The target is the beta subunit of integration host factor, a bacterial protein that bends DNA. Its site is a helical surface where nonpolar patches lie among charged residues.

Target sequence: MTKADIVDILAEGTGLTKLETAAVVDGMIATISYALKKGEPVDLRGFGRFHTVHRAPRKGRNPKTGIEVPIPARKMPAFRVSKHLRDFVNESPEEETKFEFNE

Starting minibinder, 80 residues: SPDEERLSELQLQLAYYYVDFVHKVREDPRLIPSALAKFEKNVEKLIKENKKFAKELEEIAAVYRRMMQRVIKKERKKLQ

Structure prediction before any mutation:
């Protein structure tokens, strides 16, 4: 499934065009990214939490020369899955009606 | 396809220009003229660098312009 597939699903029932729906989907991604750049977490209740993991500055060594080199501090974007999403993904097939697909 | 992936990246870049605009004008609505000018300059540069996708990028940019006009209307009411 791609972003284009998500846009198609969302546009079908809303009365928005595909272009308008794509702008909103990309806008969500950009808003989350912008918040993480500022060190601000994004909580989507029932889905998960976008956040950053911080790695301290440290010193490494070139293994061939032994010369010490600085390794800068880094921020790593991460996602923590909610319990609700985890439970949803593991929902039993017996709780769903099997769909027959005819061409 | 490589073209679909590239266009998706460029569409996302337009979204970043929009989000930057929104943050600036919400923080200080007096910045509306300069924030608008920056958005248009960024869009112009993006299209010039990616002429293969110029039609698609202009169509998406038009959507963001309509969204930006709604943001401007709302933020200008706060200046009263």
């Amino acid at each position: 499934m791609t972003k284009a597939d998500i846009v198609d699903i969302l546009a079908e029932g809303t009365g928005l065009t595909k272009l308008e729906t794509a702008a909103v989907v990309d806008g969500m991604i950009a808003t989350i990214s912008y918040a993480l750049k500022k060190g601000e977490p994004v909580d989507l209740r029932g889905f998960g939490r976008f956040h950053t993991v911080h790695r301290a500055p440290r010193k490494g060594r070139n293994p061939k020369t032994g010369i010490e080199v600085p390794i800068p501090a880094r921020k790593m974007p991460a996602f923590r899955v909610s319990k609700h999403l985890r439970d949803f993904v593991n929902e039993s097939p017996e709780e769903e009606t099997k769909f027959e697909f005819n061409e | 396809s490589p073209d679909e992936e590239r266009l998706s990246e460029l569409q996302l870049q337009l979204a970043y220009y929009y989000v930057d605009f929104v943050h600036k004008v919400r923080e200080d609505p007096r910045l509306i003229p300069s924030a608008l000018a920056k958005f248009e300059k960024n869009v112009e540069k993006l299209i010039k660098e990616n002429k293969k996708f110029a039609k698609e990028l202009e169509e998406i940019a038009a959507v963001y312009r309509r969204m930006m006009q709604r943001v401007i209307k709302k933020e200008r009411k706060k200046l009263q």

The site comprises target Lys3 and much of the stretch from Leu19 to Tyr34, which the binder meets with helices 1 and 3. Every change is made to the binder, on the running best. Nothing here has been made or tested; structures and outcomes alike are computed.

Binder His23 in helix 1 rests on target Tyr34, and Met67 in helix 3 grazes target Ala23. Where does His23Leu + Met67Phe stand relative to the starting design?

Prediction: Ahead, and both changes carry forward. Leu23 keeps the Tyr34 contact, Phe67 covers target Ala23 and Val24, and binder Tyr16 gains packing and a backbone hydrogen bond with Tyr34. Better nonpolar coverage may explain this, though neither change is isolated.

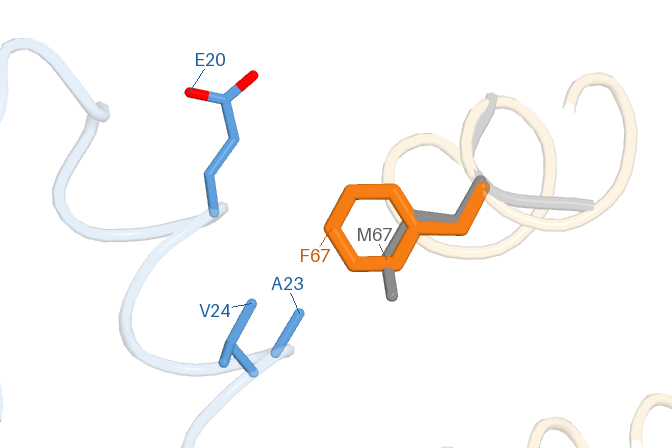
Met67Phe beside target Glu20, Ala23 and Val24, with the old side chain gray, the new one orange and target residues blue. The close-ups each come from a single predicted structure, whose polar contacts are dashed; the text follows the consensus of the predictions, so the two can differ.

Binder Ala15 sits against target Asp26, Val19 against target Ala30 and Tyr34, and Phe67 against target Ala23 and Val24. How does Ala15Leu + Val19Lys + Phe67His change predicted affinity?

Prediction: It probably lowers it sharply. No reliable pose emerges, perhaps because two nonpolar contacts turn polar while position 15 grows bulkier.

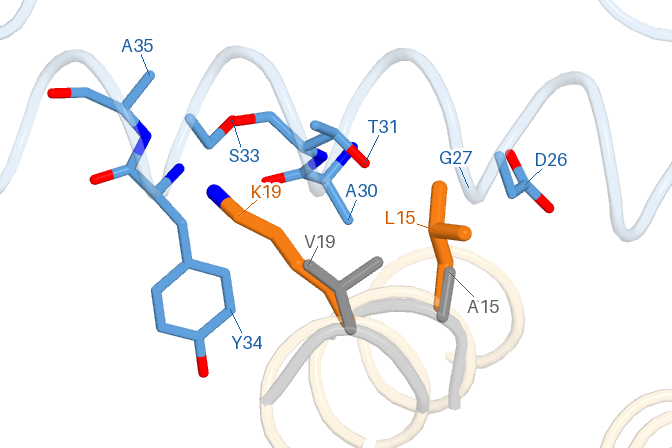
Val19Lys and Ala15Leu, laid onto the earlier design's pose, near target Asp26, Ala30 and Tyr34.

In helix 1, Ser8 hydrogen-bonds to target Lys3, and Leu12 lies against target Asp26 and Ile29. Is Ser8Lys + Leu12Val expected to be a stronger binder?

Prediction: No, weaker. Both new residues only skim the target, and binder Ile60 loses its packing with target Leu19. Valine is probably too short, and lysine trades hydrogen bonds for a like charge near Lys3.

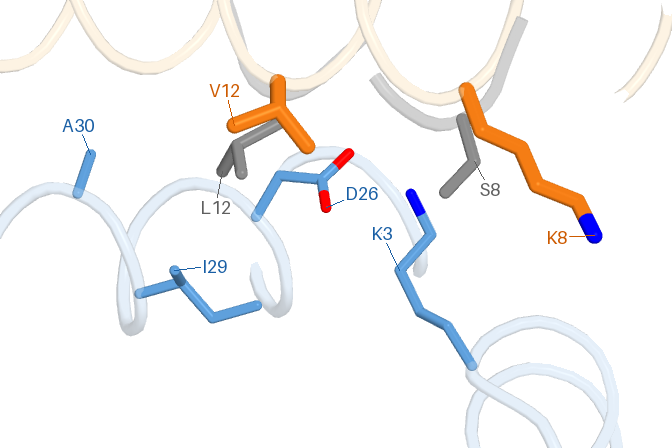
Ser8Lys and Leu12Val with target Lys3, Asp26 and Ile29.

Gln11 in helix 1 just brushes target Asp26. Does Gln11Met make the modelled binder stick better?

Prediction: No, binding stays roughly where it was, and Gln11 remains. Methionine meets target Ala22 and Asp26, apparently too lightly to matter.

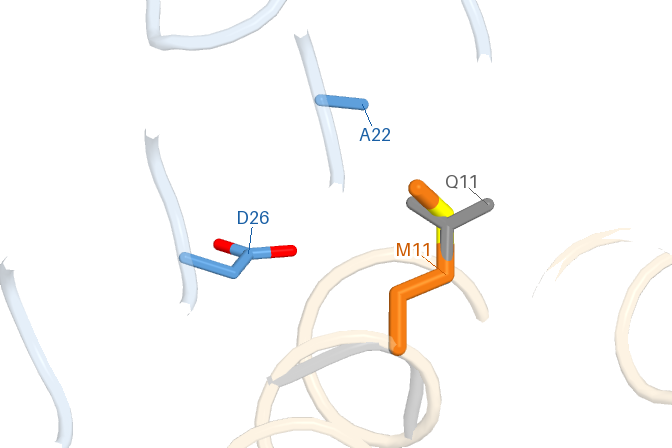
Gln11Met with target Ala22 and Asp26.

Val19 in helix 1 nestles against target Ala30 and Tyr34. Where does Val19Met stand relative to the running best?

Prediction: Behind. Methionine also reaches target Thr31, and binder Glu59 settles against target Leu19, but binder Asp20 loses its packing with Tyr34. The longer, more flexible chain may fit less well despite touching more.

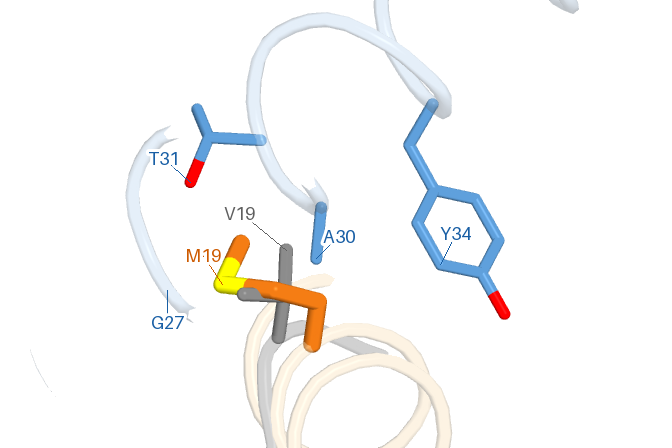
Val19Met with target Ala30, Thr31 and Tyr34.

Binder Tyr16 spans target Ala30, Ser33 and Tyr34, with hydrogen bonds to the latter two. In helix 3, Glu59 grazes target Leu19, and Val63 leans on target Leu19 and Glu20. What does Tyr16Leu + Glu59Ile + Val63Phe do to computed affinity?

Prediction: It probably lowers it greatly, leaving no dependable pose. Losing tyrosine's ring and hydroxyl could be responsible, as could crowding at position 63.

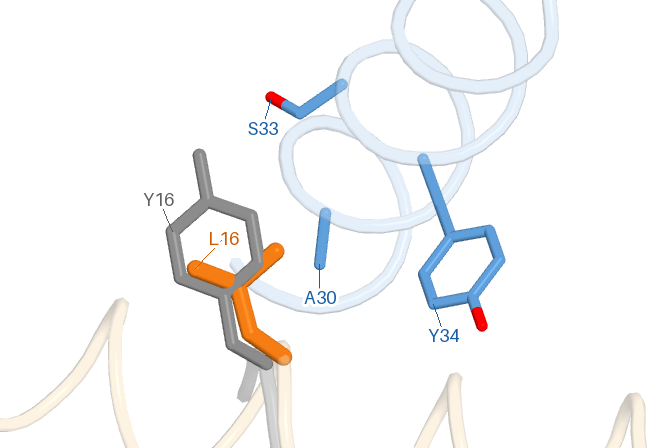
Tyr16Leu with target Ala30, Ser33 and Tyr34.

Arg66 in helix 3 forms a salt bridge with target Glu20. Is Arg66Ile predicted to bind more strongly?

Prediction: No, more weakly. Isoleucine makes no lasting contact, suggesting that the charge pair contributes.

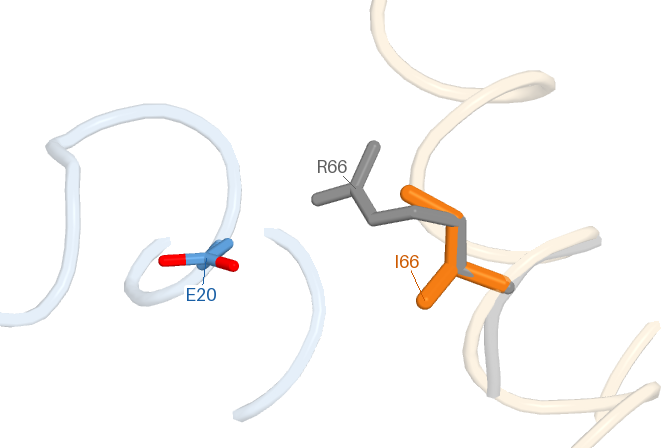
Arg66Ile with target Glu20.

Binder Leu12 contacts target Asp26 and Ile29, Leu23 target Tyr34, and Val63 target Leu19 and Glu20. Does Leu12Arg + Leu23Ala + Val63Lys improve modelled binding?

Prediction: No, it makes binding far worse. Yet Arg12 forms a salt bridge with Asp26, Lys63 forms one with Glu20, and hydrogen bonds appear elsewhere. The costs may outweigh these: Arg12 lies near positive target Lys3, Ala23 offers less nonpolar surface from the binder, and binder Tyr16 loses its backbone hydrogen bond.

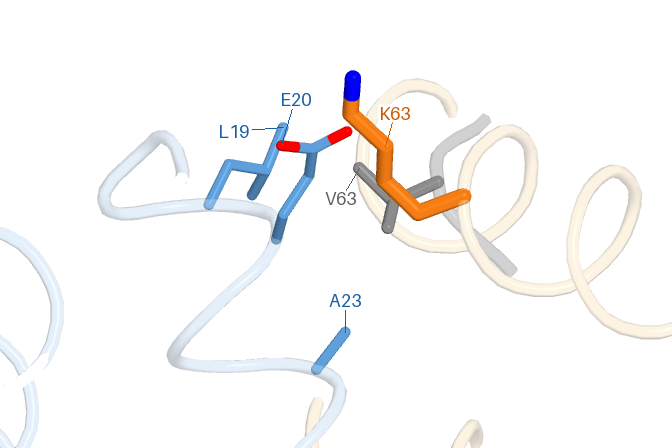
Val63Lys with target Leu19, Glu20 and Ala23.

Binder Gln11 skims target Asp26, Val19 meets target Ala30 and Tyr34, and Tyr64 in helix 3 rests on target Ala23, hydrogen-bonding to its backbone. Where does Gln11Arg + Val19Tyr + Tyr64Gln place against the running best?

Prediction: Far behind, with no trustworthy pose. Tyrosine may be too large at position 19, and position 64 gives up its aromatic ring.

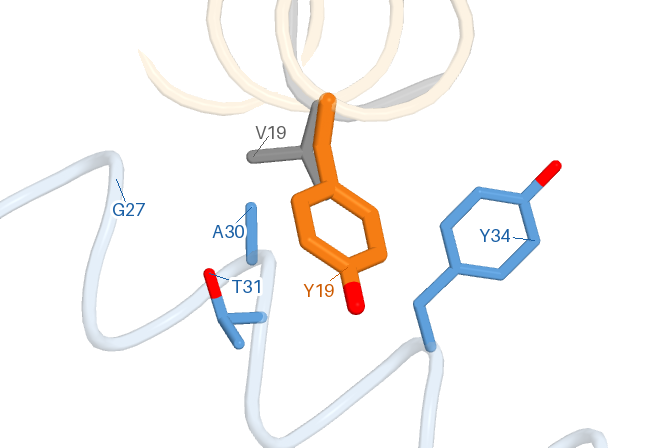
Val19Tyr with target Gly27, Ala30 and Tyr34.

Along helix 1, Gln11 and Ala15 border target Asp26, while Tyr16 covers target Ala30, Ser33 and Tyr34. How does Gln11Glu + Ala15Arg + Tyr16Glu alter expected affinity?

Prediction: It probably lowers it steeply, and the binder cannot be placed reliably. Charged side chains plausibly suit this closely packed face poorly, though their effects cannot be separated.

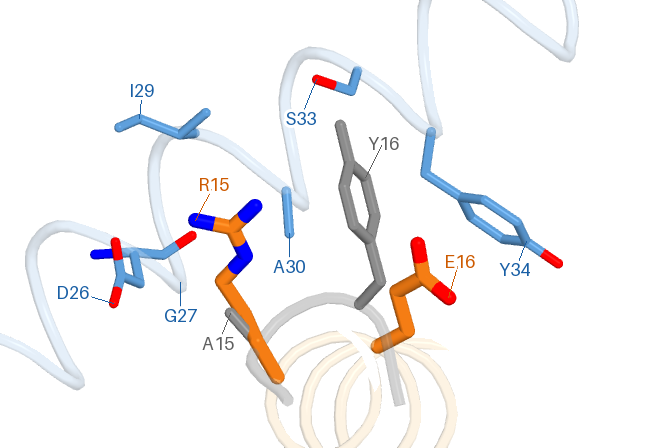
Ala15Arg and Tyr16Glu with target Asp26, Ala30, Ser33 and Tyr34.

Asn42 in helix 2 has no persistent contact with the target. Is Asn42Ser computed to be a stronger binder?

Prediction: No, it binds about as well, and the variant is set aside. Serine likewise stays off the interface.

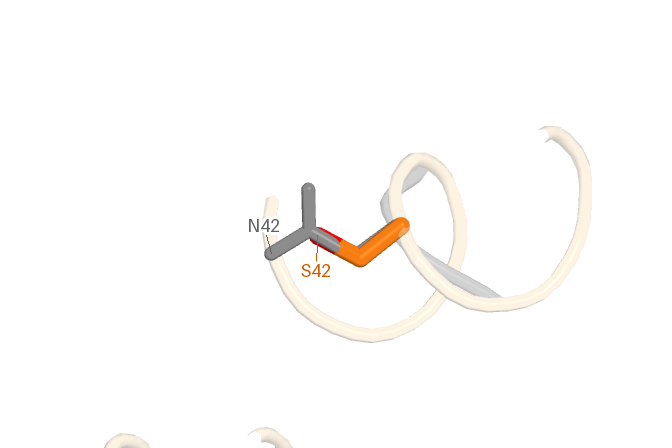
Asn42Ser, with no target residue close enough to draw.

Return to binder Val19, seated against target Ala30 and Tyr34. Is Val19Lys alone expected to make the binder stick better?

Prediction: No, binding becomes far worse, with no credible pose. Burying a long, charged chain on a nonpolar patch is probably costly, and this change could by itself account for the result of Ala15Leu + Val19Lys + Phe67His.

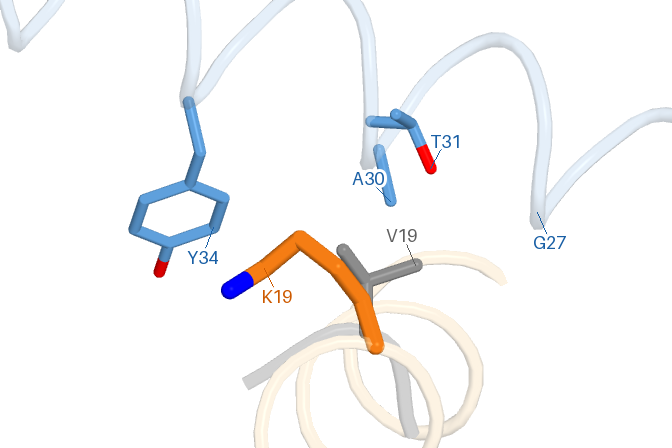
Val19Lys with target Ala30, Thr31 and Tyr34.

Binder Leu12 lies on target Asp26 and Ile29, and Phe67 on target Ala23 and Val24. Where does Leu12Arg + Phe67Ile stand relative to the running best?

Prediction: Behind. Arg12 again pairs with Asp26 near target Lys3, Ile67 makes no stable contact, and binder Tyr16 loses its backbone hydrogen bond. Repulsion and lost packing may both contribute.

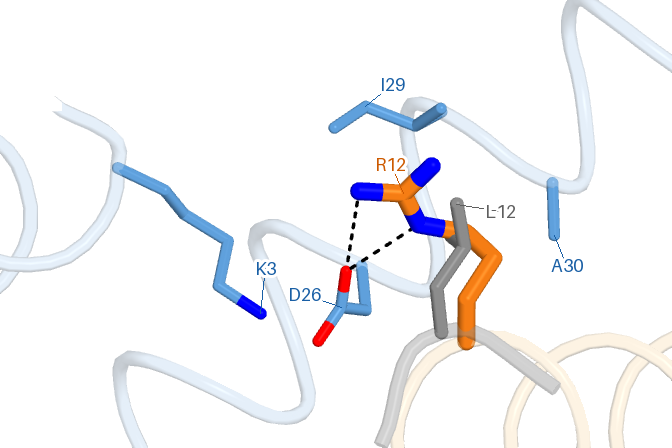
Leu12Arg with target Lys3, Asp26 and Ile29.

Binder Ala15 abuts target Asp26, a helical turn from where Val19 meets target Ala30 and Tyr34. How does Ala15His + Val19Arg change predicted affinity?

Prediction: It probably lowers it severely, and no convincing pose forms. Arginine likely shares lysine's difficulty at position 19; histidine's part is unknown.

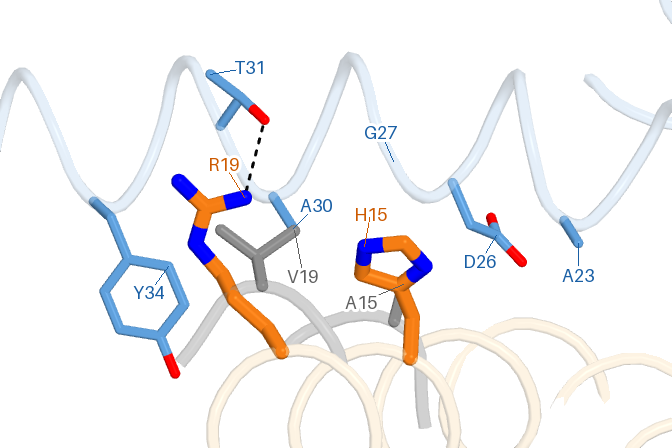
Ala15His and Val19Arg with target Asp26, Ala30 and Tyr34.

In helix 3, Tyr64 hydrogen-bonds to the backbone of target Ala23, and Arg66 pairs with target Glu20. Is Tyr64Phe + Arg66Ala expected to bind more strongly?

Prediction: No, more weakly. Phe64 still rests on Ala23, but both polar links vanish. Given Arg66Ile, the lost salt bridge may suffice, leaving the hydroxyl's value uncertain.

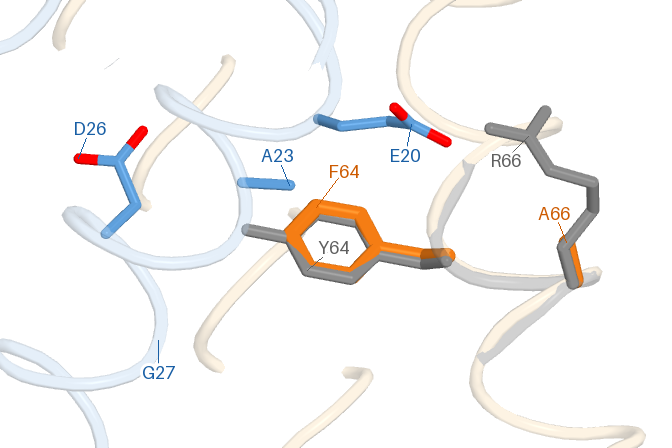
Tyr64Phe and Arg66Ala with target Glu20 and Ala23.

Ile60 in helix 3 leans on target Leu19. Does Ile60Tyr make the modelled binder stick better?

Prediction: Yes, binding improves, and this becomes the running best. Tyrosine keeps Leu19, extends over target Ala22 and Ala23, and hydrogen-bonds to their backbones and to target Asp26. A ring with a polar tip seems to suit this mixed surface.

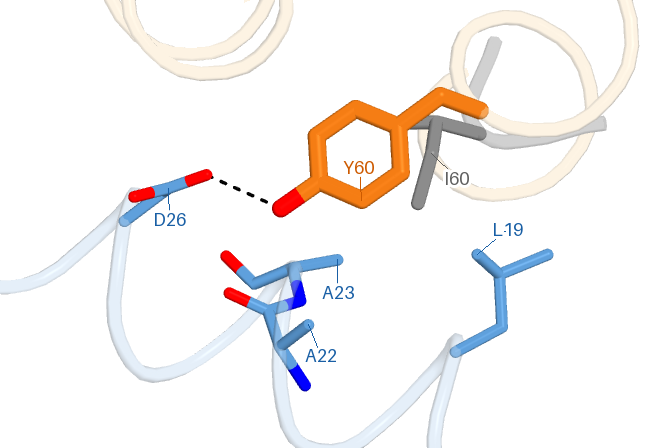
Ile60Tyr with target Leu19, Ala22, Ala23 and Asp26.

Binder Leu14, Asn42 and Lys77, in helices 1, 2 and 3 respectively, make no sustained target contact. Where does Leu14Val + Asn42Ser + Lys77Ala stand relative to the running best?

Prediction: Ahead, and all three changes are kept. The new residues also stay off the interface, so contacts do not explain the gain.

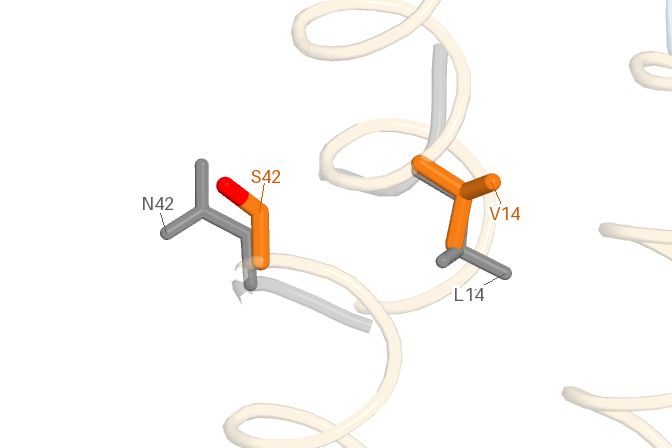
Leu14Val and Asn42Ser, with no target residue close enough to draw.

This variant is the overall best, predicted to be far ahead of the start, and carries Leu14Val + His23Leu + Asn42Ser + Ile60Tyr + Met67Phe + Lys77Ala.

Final sequence: SPDEERLSELQLQVAYYYVDFVLKVREDPRLIPSALAKFEKSVEKLIKENKKFAKELEEYAAVYRRFMQRVIKKERAKLQ

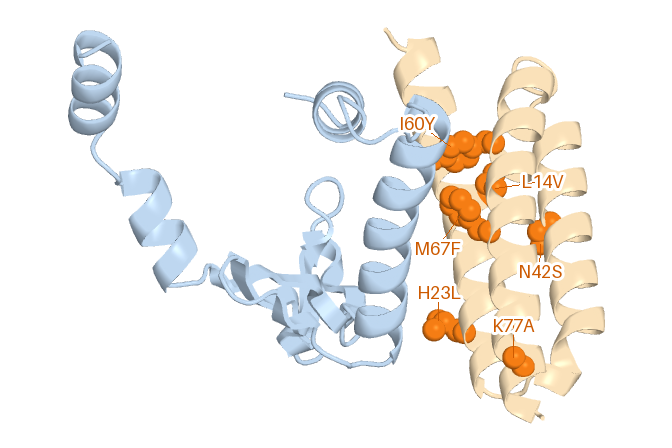
The whole final complex, target pale blue and binder pale orange, with side chains that differ from the start as orange spheres.

What, then, does this target want? On binder helix 1, the predictions favor compact, nonpolar Val19 against target Ala30 and Tyr34, flanked by aromatic Tyr16 and nonpolar Leu23. Small Ala15 and nonpolar Leu12 meet target Asp26, and Ser8 hydrogen-bonds to target Lys3. Of these positions, only 19 is varied alone.

On helix 3, they favor tyrosine at 60 for packing and hydrogen bonds, valine at 63 against target Leu19, aromatic rings at 64 and 67 around target Ala23, and a positive charge at 66 facing target Glu20. They disfavor charge or extra bulk at binder position 19, removing Arg66, and trading nonpolar interface residues for charged ones, even where new salt bridges form.